The target is an LLM class flavin-dependent oxidoreductase from Actinomycetes.

Target sequence: MPPREGIERLEETVTILKRMWTEKEFDFEGRYYTLKGNRNEPKPVQPSGPPLLIGGWGNRTLRLVAEHADIWNIPGPPHNQIDYITERSRVLDEHCAAIGRDPSEISRSVQVVISYDTIEATRRQVLELVHAGLDHIVLSLPRGYPQGVAQWLTDEIIKPVRAELPDA

Starting minibinder: MSDGLRFYATPADVPDDEPQRFYELDEAPGEALYVAEAVLRVRTDDGEVVYLSVFEPDPDARLS

Predicted structure:
Amino acid sequence: MPPREGIERLEETVTILKRMWTEKEFDFEGRYYTLKGNRNEPKPVQPSGPPLLIGGWGNRTLRLVAEHADIWNIPGPPHNQIDYITERSRVLDEHCAAIGRDPSEISRSVQVVISYDTIEATRRQVLELVHAGLDHIVLSLPRGYPQGVAQWLTDEIIKPVRAELPDA
Amino acid sequence: MSDGLRFYATPADVPDDEPQRFYELDEAPGEALYVAEAVLRVRTDDGEVVYLSVFEPDPDARLS
């Protein structure tokens, strides 16, 4: 699939999903998909459908985030550096403003690659990102992670990071 | 403050033809519960991987 075609197909997919969640029946005629008399039951418990995450960093991607997403996921290295996230967030905020959307409706998610041998460095990176306003932290696990990795991440990352934050 | 902060795990280096799965980390009791997967992943000319995920938790699925 050509890269331009892939993003256009993704946009049509998002449009169709949202309509399937909210409309009893509809027709859709796009560049890539055609639906006639489409119905999708039962409807999601949430009125606007389940939460939608779009990940990426490019200008076209951020427009789709502003228009459709509940969560923006920032990929891992090298795109998860604070100054890059800040600049990309400004672009996202501009897209939100252009369509009258409150940018605080979009949760800011970031991927961080785990360093099993130097978990303290990962913990510091996570703290820096949380202080910068990222509220969804996705820990990317290189191959070879052991059994019990969830508990280990809890003990080495989650609990220490939460302990450094003020209570609500 | 901390009520909005969520932690997830995802395997790295998932092949393009396999689903990218996301698990929410529940610190008590220290489990990772499946909550989402990418329903579409595309690669652009400039190397960006763009992905779409829908949150559909499966209470029986765990990170293995």

All structures and binding changes here are computed predictions rather than experimental observations.

## Trial 1: Positions 6, 7 and 51

What happens if the binder takes Arg6 to Asn, Phe7 to Val and Tyr51 to Leu? It is predicted to bind worse, so the starting design remains the current lead, the best design so far. Asn6 keeps its backbone pairing with target Asp135 and Ile137. Val7 gains target Leu139 but loses Val161 and Arg162, while Leu51 cannot make the tyrosine's hydrogen bonds to target Asn73 and Gln111. The smaller side chains may fit less snugly, but their effects cannot be separated.

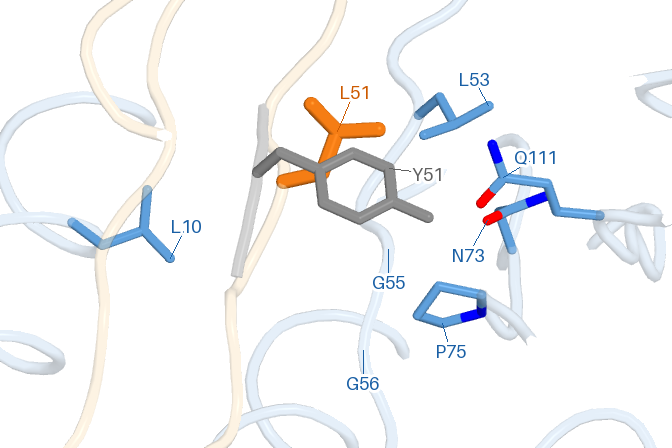
Tyr51 to Leu near target Gly55, Asn73 and Gln111, with the old side chain gray, the new one orange and target residues blue. In every panel, a dashed line is a polar contact in that particular model; the description keeps to bonds found in a majority of the models.

## Trial 2: Position 49

Does Val49 to Ser, on the binder's fourth strand, matter? Predicted affinity holds steady, and the current lead stays. Valine only grazes target Gly55 and Gly56, as does serine, which also brushes Pro75. So marginal a position probably has little to lose by turning polar.

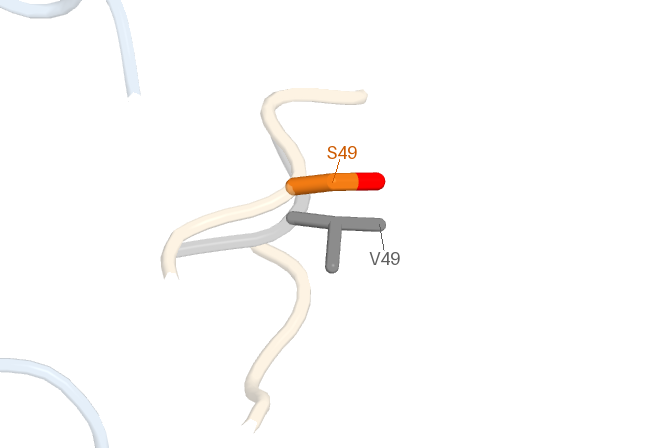
Val49 to Ser, with no target residue close enough to be drawn.

## Trial 3: Position 51

What does Tyr51 to Gln do by itself? It scores level with the current lead and is not kept. The binder loses the ring's packing on target Leu53, Gly55 and Asn73 and its hydrogen bonds to Asn73 and Gln111. Only the backbone bond to Gly55 survives, which suggests that this well-connected side chain is dispensable.

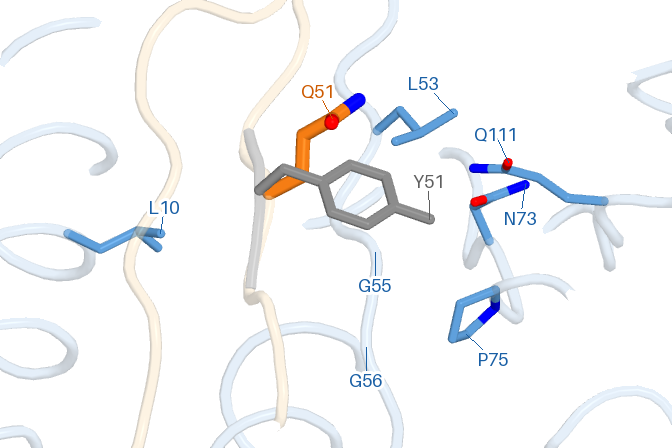
Tyr51 to Gln near target Leu53, Gly55, Asn73 and Gln111.

## Trial 4: Positions 2 and 55

How do Ser2 to Asp and Phe55 to Met fare together? Predicted binding is about the same, and neither is kept. Binder residue 2 loses its backbone hydrogen bond to target Arg162, although binder Leu5 now rests against that arginine. Met55 gives up target Ile71 but still covers Pro51 and Leu53, so a flexible hydrophobic chain seems an adequate stand-in for the ring.

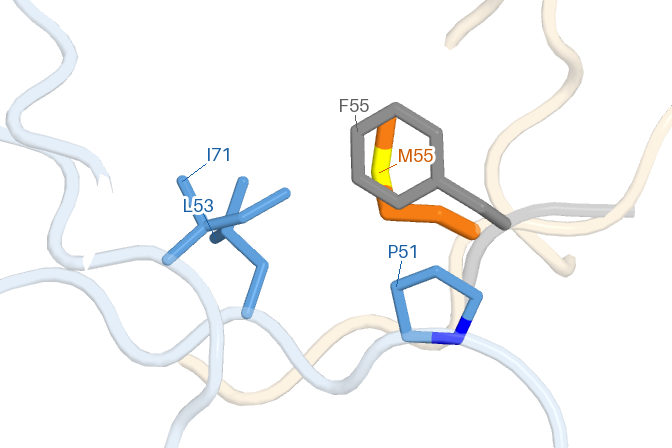
Phe55 to Met beside target Pro51, Leu53 and Ile71.

## Trial 5: Position 30

What about Gly30 to Thr, on the binder's third strand? Predicted affinity hardly moves, so glycine stays. It lightly touches target Ala150, Gln151 and Thr154, whereas threonine skims only Ala150. A new hydrogen bond from binder Ser64's backbone to target Tyr145 brings no apparent net benefit.

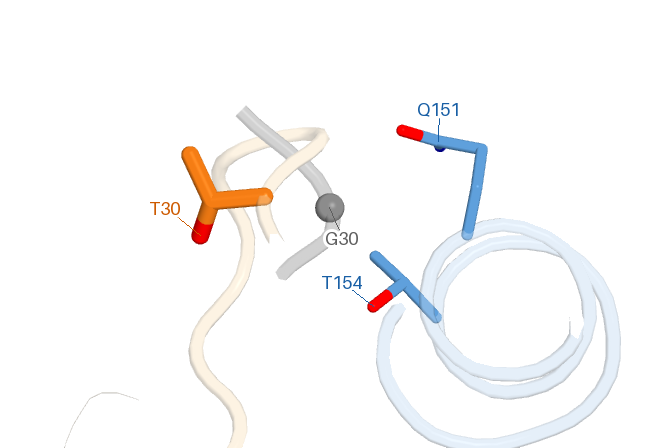
Gly30 to Thr near target Gln151 and Thr154.

## Trial 6: Position 48

What follows from reversing a charge with Glu48 to Lys? The design is predicted to bind about as well, and the current lead stands. Glutamate hydrogen-bonds to target Thr61 and the backbone of Trp57 and Gly58; lysine retains only the packing on Trp57. New contacts from binder residues 42, 44 and 45 to the target's N-terminus may compensate.

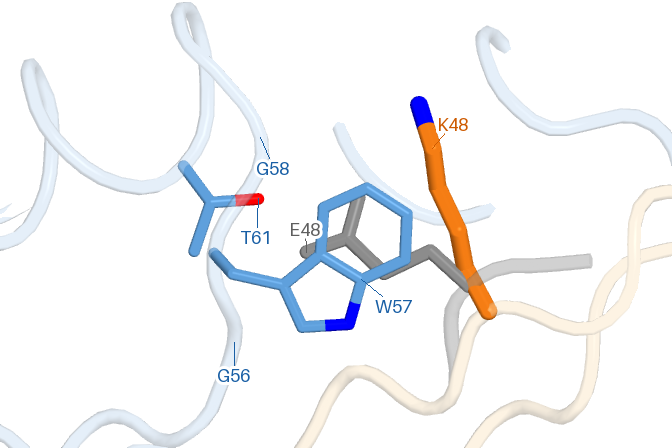
Glu48 to Lys beside target Trp57, Gly58 and Thr61.

## Trial 7: Positions 10, 30 and 31

Do Thr10 to Ala, Gly30 to Ala and Glu31 to Arg shift the balance? Predicted binding is essentially unchanged, and none is adopted. Binder Ala10 loses packing on target Val138 and Ser140 but preserves backbone pairing with Leu139 and Leu141. Ala30 settles against target Ala150 and Gln151, possibly offsetting that loss, while residue 31 remains peripheral.

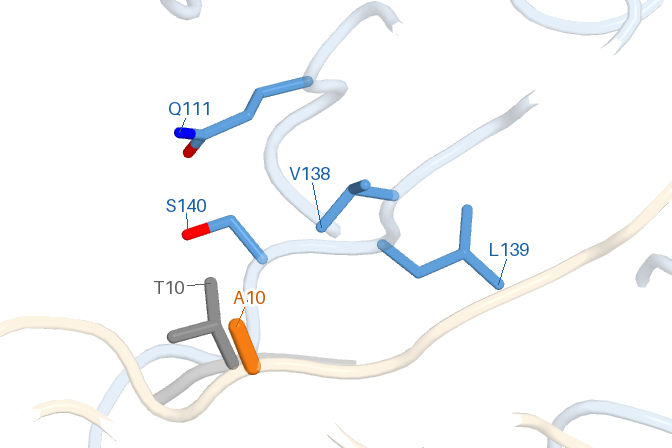
Thr10 to Ala beside target Val138, Leu139 and Ser140.

## Trial 8: Position 52

How does the binder respond to Leu52 to Met? It scores alongside the current lead, which keeps its leucine. Both side chains contact Thr13, Val14 and Leu52 of the target, and methionine trades target Leu10 for Leu17. This largely hydrophobic patch appears to accept either shape.

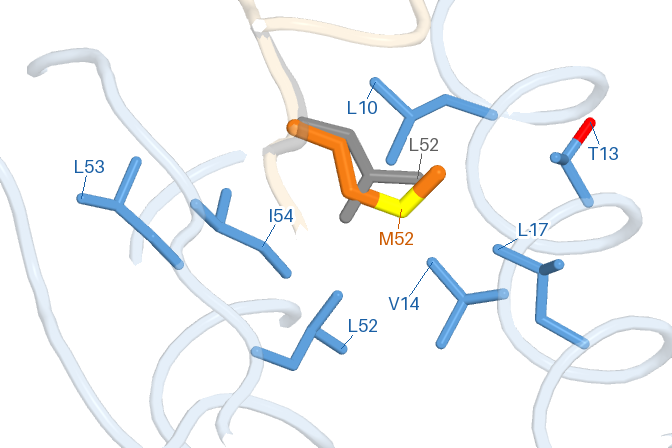
Binder Leu52 to Met among target Leu10, Thr13, Val14 and Leu17.

## Trial 9: Positions 1 and 7

What comes of Met1 to Lys with Phe7 to Tyr? Predicted affinity stays much the same, so both are dropped. Binder residue 1 hardly meets the target either way. Tyr7 holds target Ile137 and Ile158 but loses Val161 and Arg162. Val7 lost those too, so that loss alone probably does not explain trial 1.

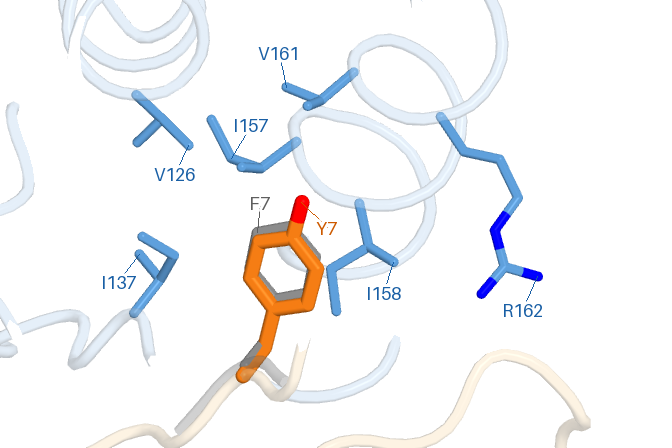
Phe7 to Tyr near target Ile137, Ile158, Val161 and Arg162.

## Trial 10: Positions 44 and 51

Do Thr44 to Ala and Tyr51 to His make a difference? They leave predicted binding about where it was and are set aside. Binder Ala44 still touches target Ile7. His51, a smaller polar ring, loses target Leu53 and Gln111 but keeps hydrogen bonds to Asn73 and the Gly55 backbone, consistent with a tolerant position.

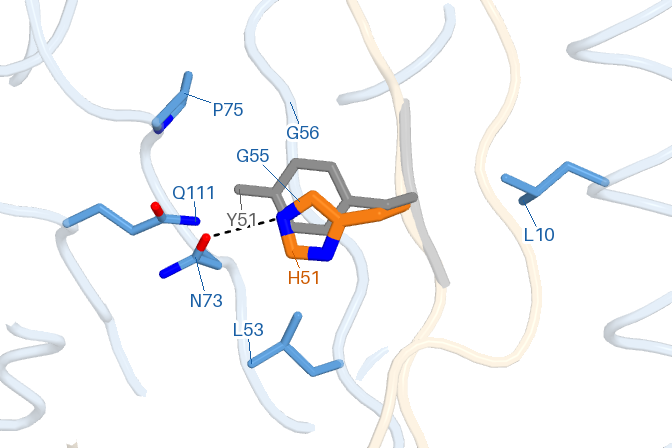
Tyr51 to His near target Gly55, Asn73 and Gln111.

## Trial 11: Position 44

And what does Thr44 to Ile do? Predicted affinity neither rises nor falls appreciably, and threonine stays. The more hydrophobic side chain adds target Pro3 to the existing Ile7 contact, while binder Leu52 slips off target Leu10. With alanine also tolerated, size seems to matter little here.

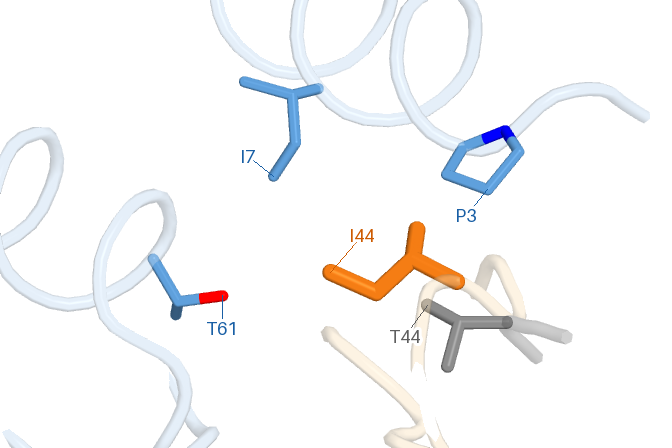
Thr44 to Ile near target Pro3 and Ile7.

## Trial 12: Position 25

What is the effect of Leu25 to Ile, on the binder's second strand? It is predicted to improve binding, and this design becomes the current lead. Isoleucine keeps target Leu153 and Ile158 but loses Ala150. Elsewhere, binder Tyr8 gains a hydrogen bond to target His136, and binder Phe7 loses target Val161. These contacts do not clearly explain the gain, though isoleucine's branching near the backbone generally suits strands.

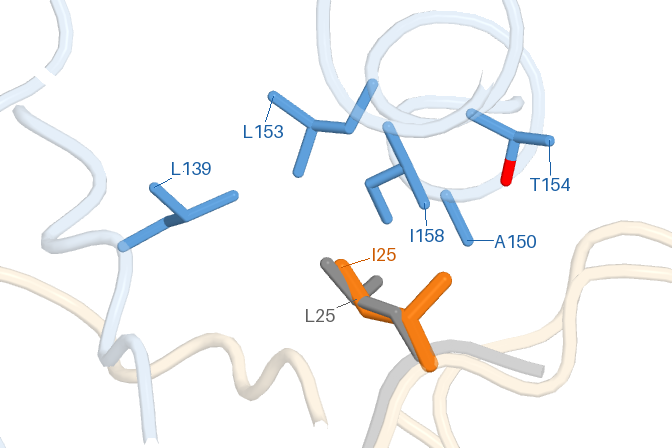
Leu25 to Ile near target Ala150, Leu153 and Ile158.

## Trial 13: Positions 2, 25 and 42

Where do Ser2 to Arg, Ile25 to Tyr and Val42 to Gln take the design? Predicted binding is weaker, so the Ile25 design remains the current lead. Binder Arg2 makes no lasting contact, while Gln42 adds a hydrogen bond to the backbone of target Gly6. Tyr25 exchanges target Ile158 for Ala150, and nearby binder residues 27 and 30 lose target Thr154 and Gln151. The bulky ring may disturb this region, although it is not tested alone.

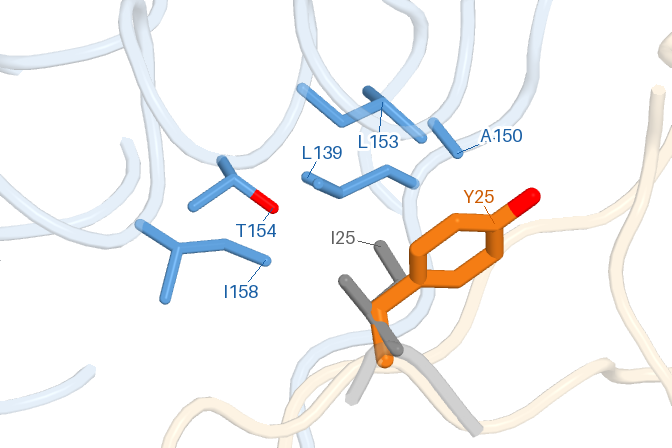
Ile25 to Tyr near target Ala150, Leu153, Thr154 and Ile158.

## Trial 14: Positions 11, 29 and 51

How does the binder fare with Pro11 to Leu, Pro29 to Ala and Tyr51 to Glu? Predicted affinity rises, and all three enter the current lead. Where Pro11 only brushed target Leu141, Leu11 lies against both Leu141 and Tyr145. Ala29 has no steady contact, and Glu51 retains just the backbone bond to target Gly55, as glutamine did. The added hydrophobic packing is a plausible cause, but the credit belongs to the set.

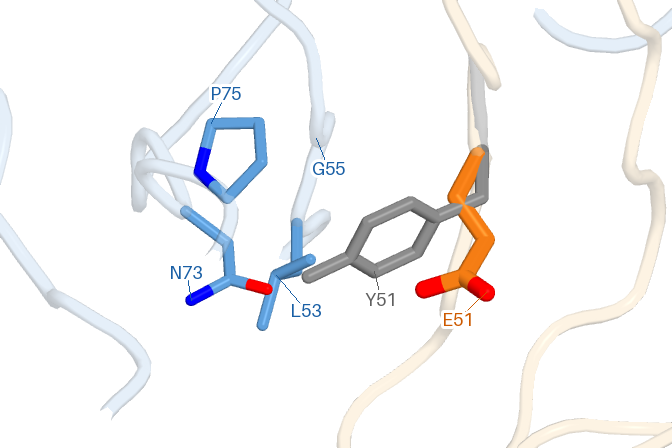
Tyr51 to Glu near target Leu53, Gly55 and Asn73.

## Trial 15: Positions 6, 10 and 55

What do Arg6 to Val, Thr10 to Trp and Phe55 to Asn bring? The combination is predicted to impair binding and is discarded. Binder Val6 preserves arginine's contacts, and Trp10 adds packing on target Gln111 and a hydrogen bond to Ser140. Asn55 loses target Ile71 and also Leu53, which methionine had kept. A short polar side chain may suit that hydrophobic patch poorly, though the other substitutions could share responsibility.

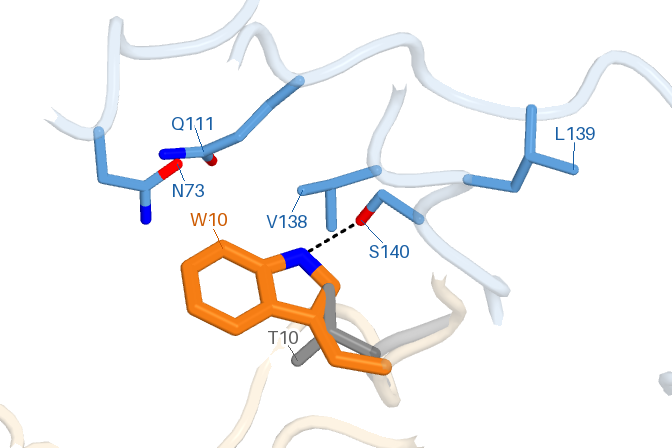
Thr10 to Trp near target Gln111, Val138 and Ser140.

## Trial 16: Positions 40 and 49

What results from Leu40 to Glu with Val49 to Leu? The design is predicted to bind better and takes over as the current lead. Binder Leu40 simply packed against target Arg9 and Leu10. Glutamate keeps Leu10 while forming a salt bridge with Arg9 and a hydrogen bond to Thr13. Leu49 still only skims target Gly55 and Gly56, so the charge pairing is the likelier explanation, though it is not isolated.

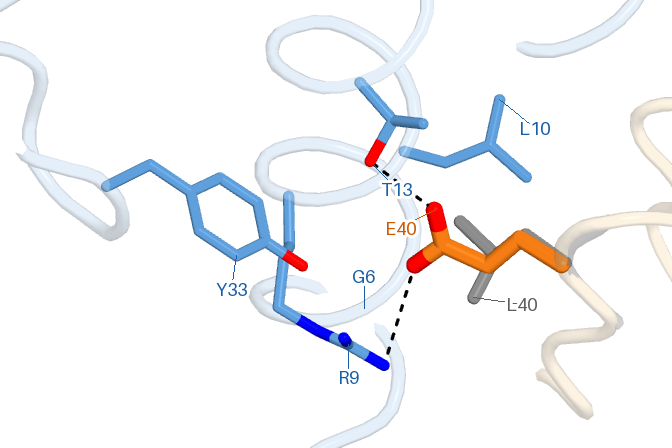
Leu40 to Glu beside target Arg9, Leu10 and Thr13.

## What the predictions favor

The best design carries Pro11 to Leu, Leu25 to Ile, Pro29 to Ala, Leu40 to Glu, Val49 to Leu and Tyr51 to Glu. It is predicted to bind far better than the starting design.

Final minibinder: MSDGLRFYATLADVPDDEPQRFYEIDEAAGEALYVAEAVERVRTDDGELVELSVFEPDPDARLS

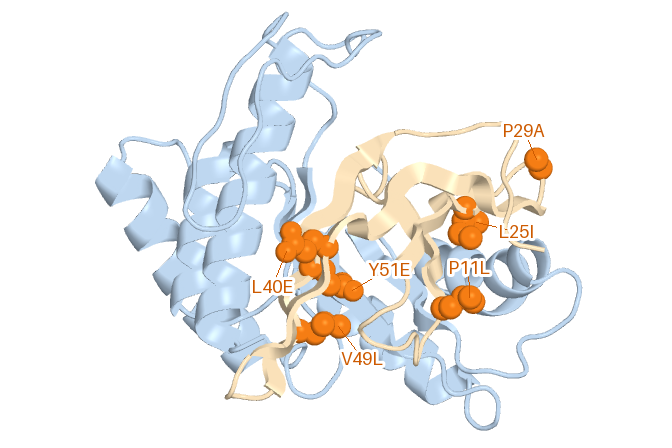
The final complex, with the target pale blue, the binder pale orange and side chains that differ from the start as orange spheres.

The modelled interface rests on backbone pairing. Binder residues 6, 8, 10 and 12 run along target Asp135 to Leu141, and binder residues 51, 53 and 55 pair with target Gly55, Leu53 and Pro51.

Around that framework, the predictions favor hydrophobic binder side chains: an aromatic at 7 against target Ile137 and Ile158, leucine at 11 by Tyr145, and isoleucine at 25 against Ile158. Leucine or methionine suits binder position 52, and phenylalanine or methionine suits 55. Glutamates at binder positions 27 and 40 complement target Arg162 and Arg9, though neither is tested alone. Binder positions 44, 48, 49 and 51 appear tolerant.

The main things to avoid are a small side chain at 7, a bulky ring at 10 or 25, and a short polar residue at 55. These cautions are tentative, because each comes from a combination of substitutions predicted to weaken binding.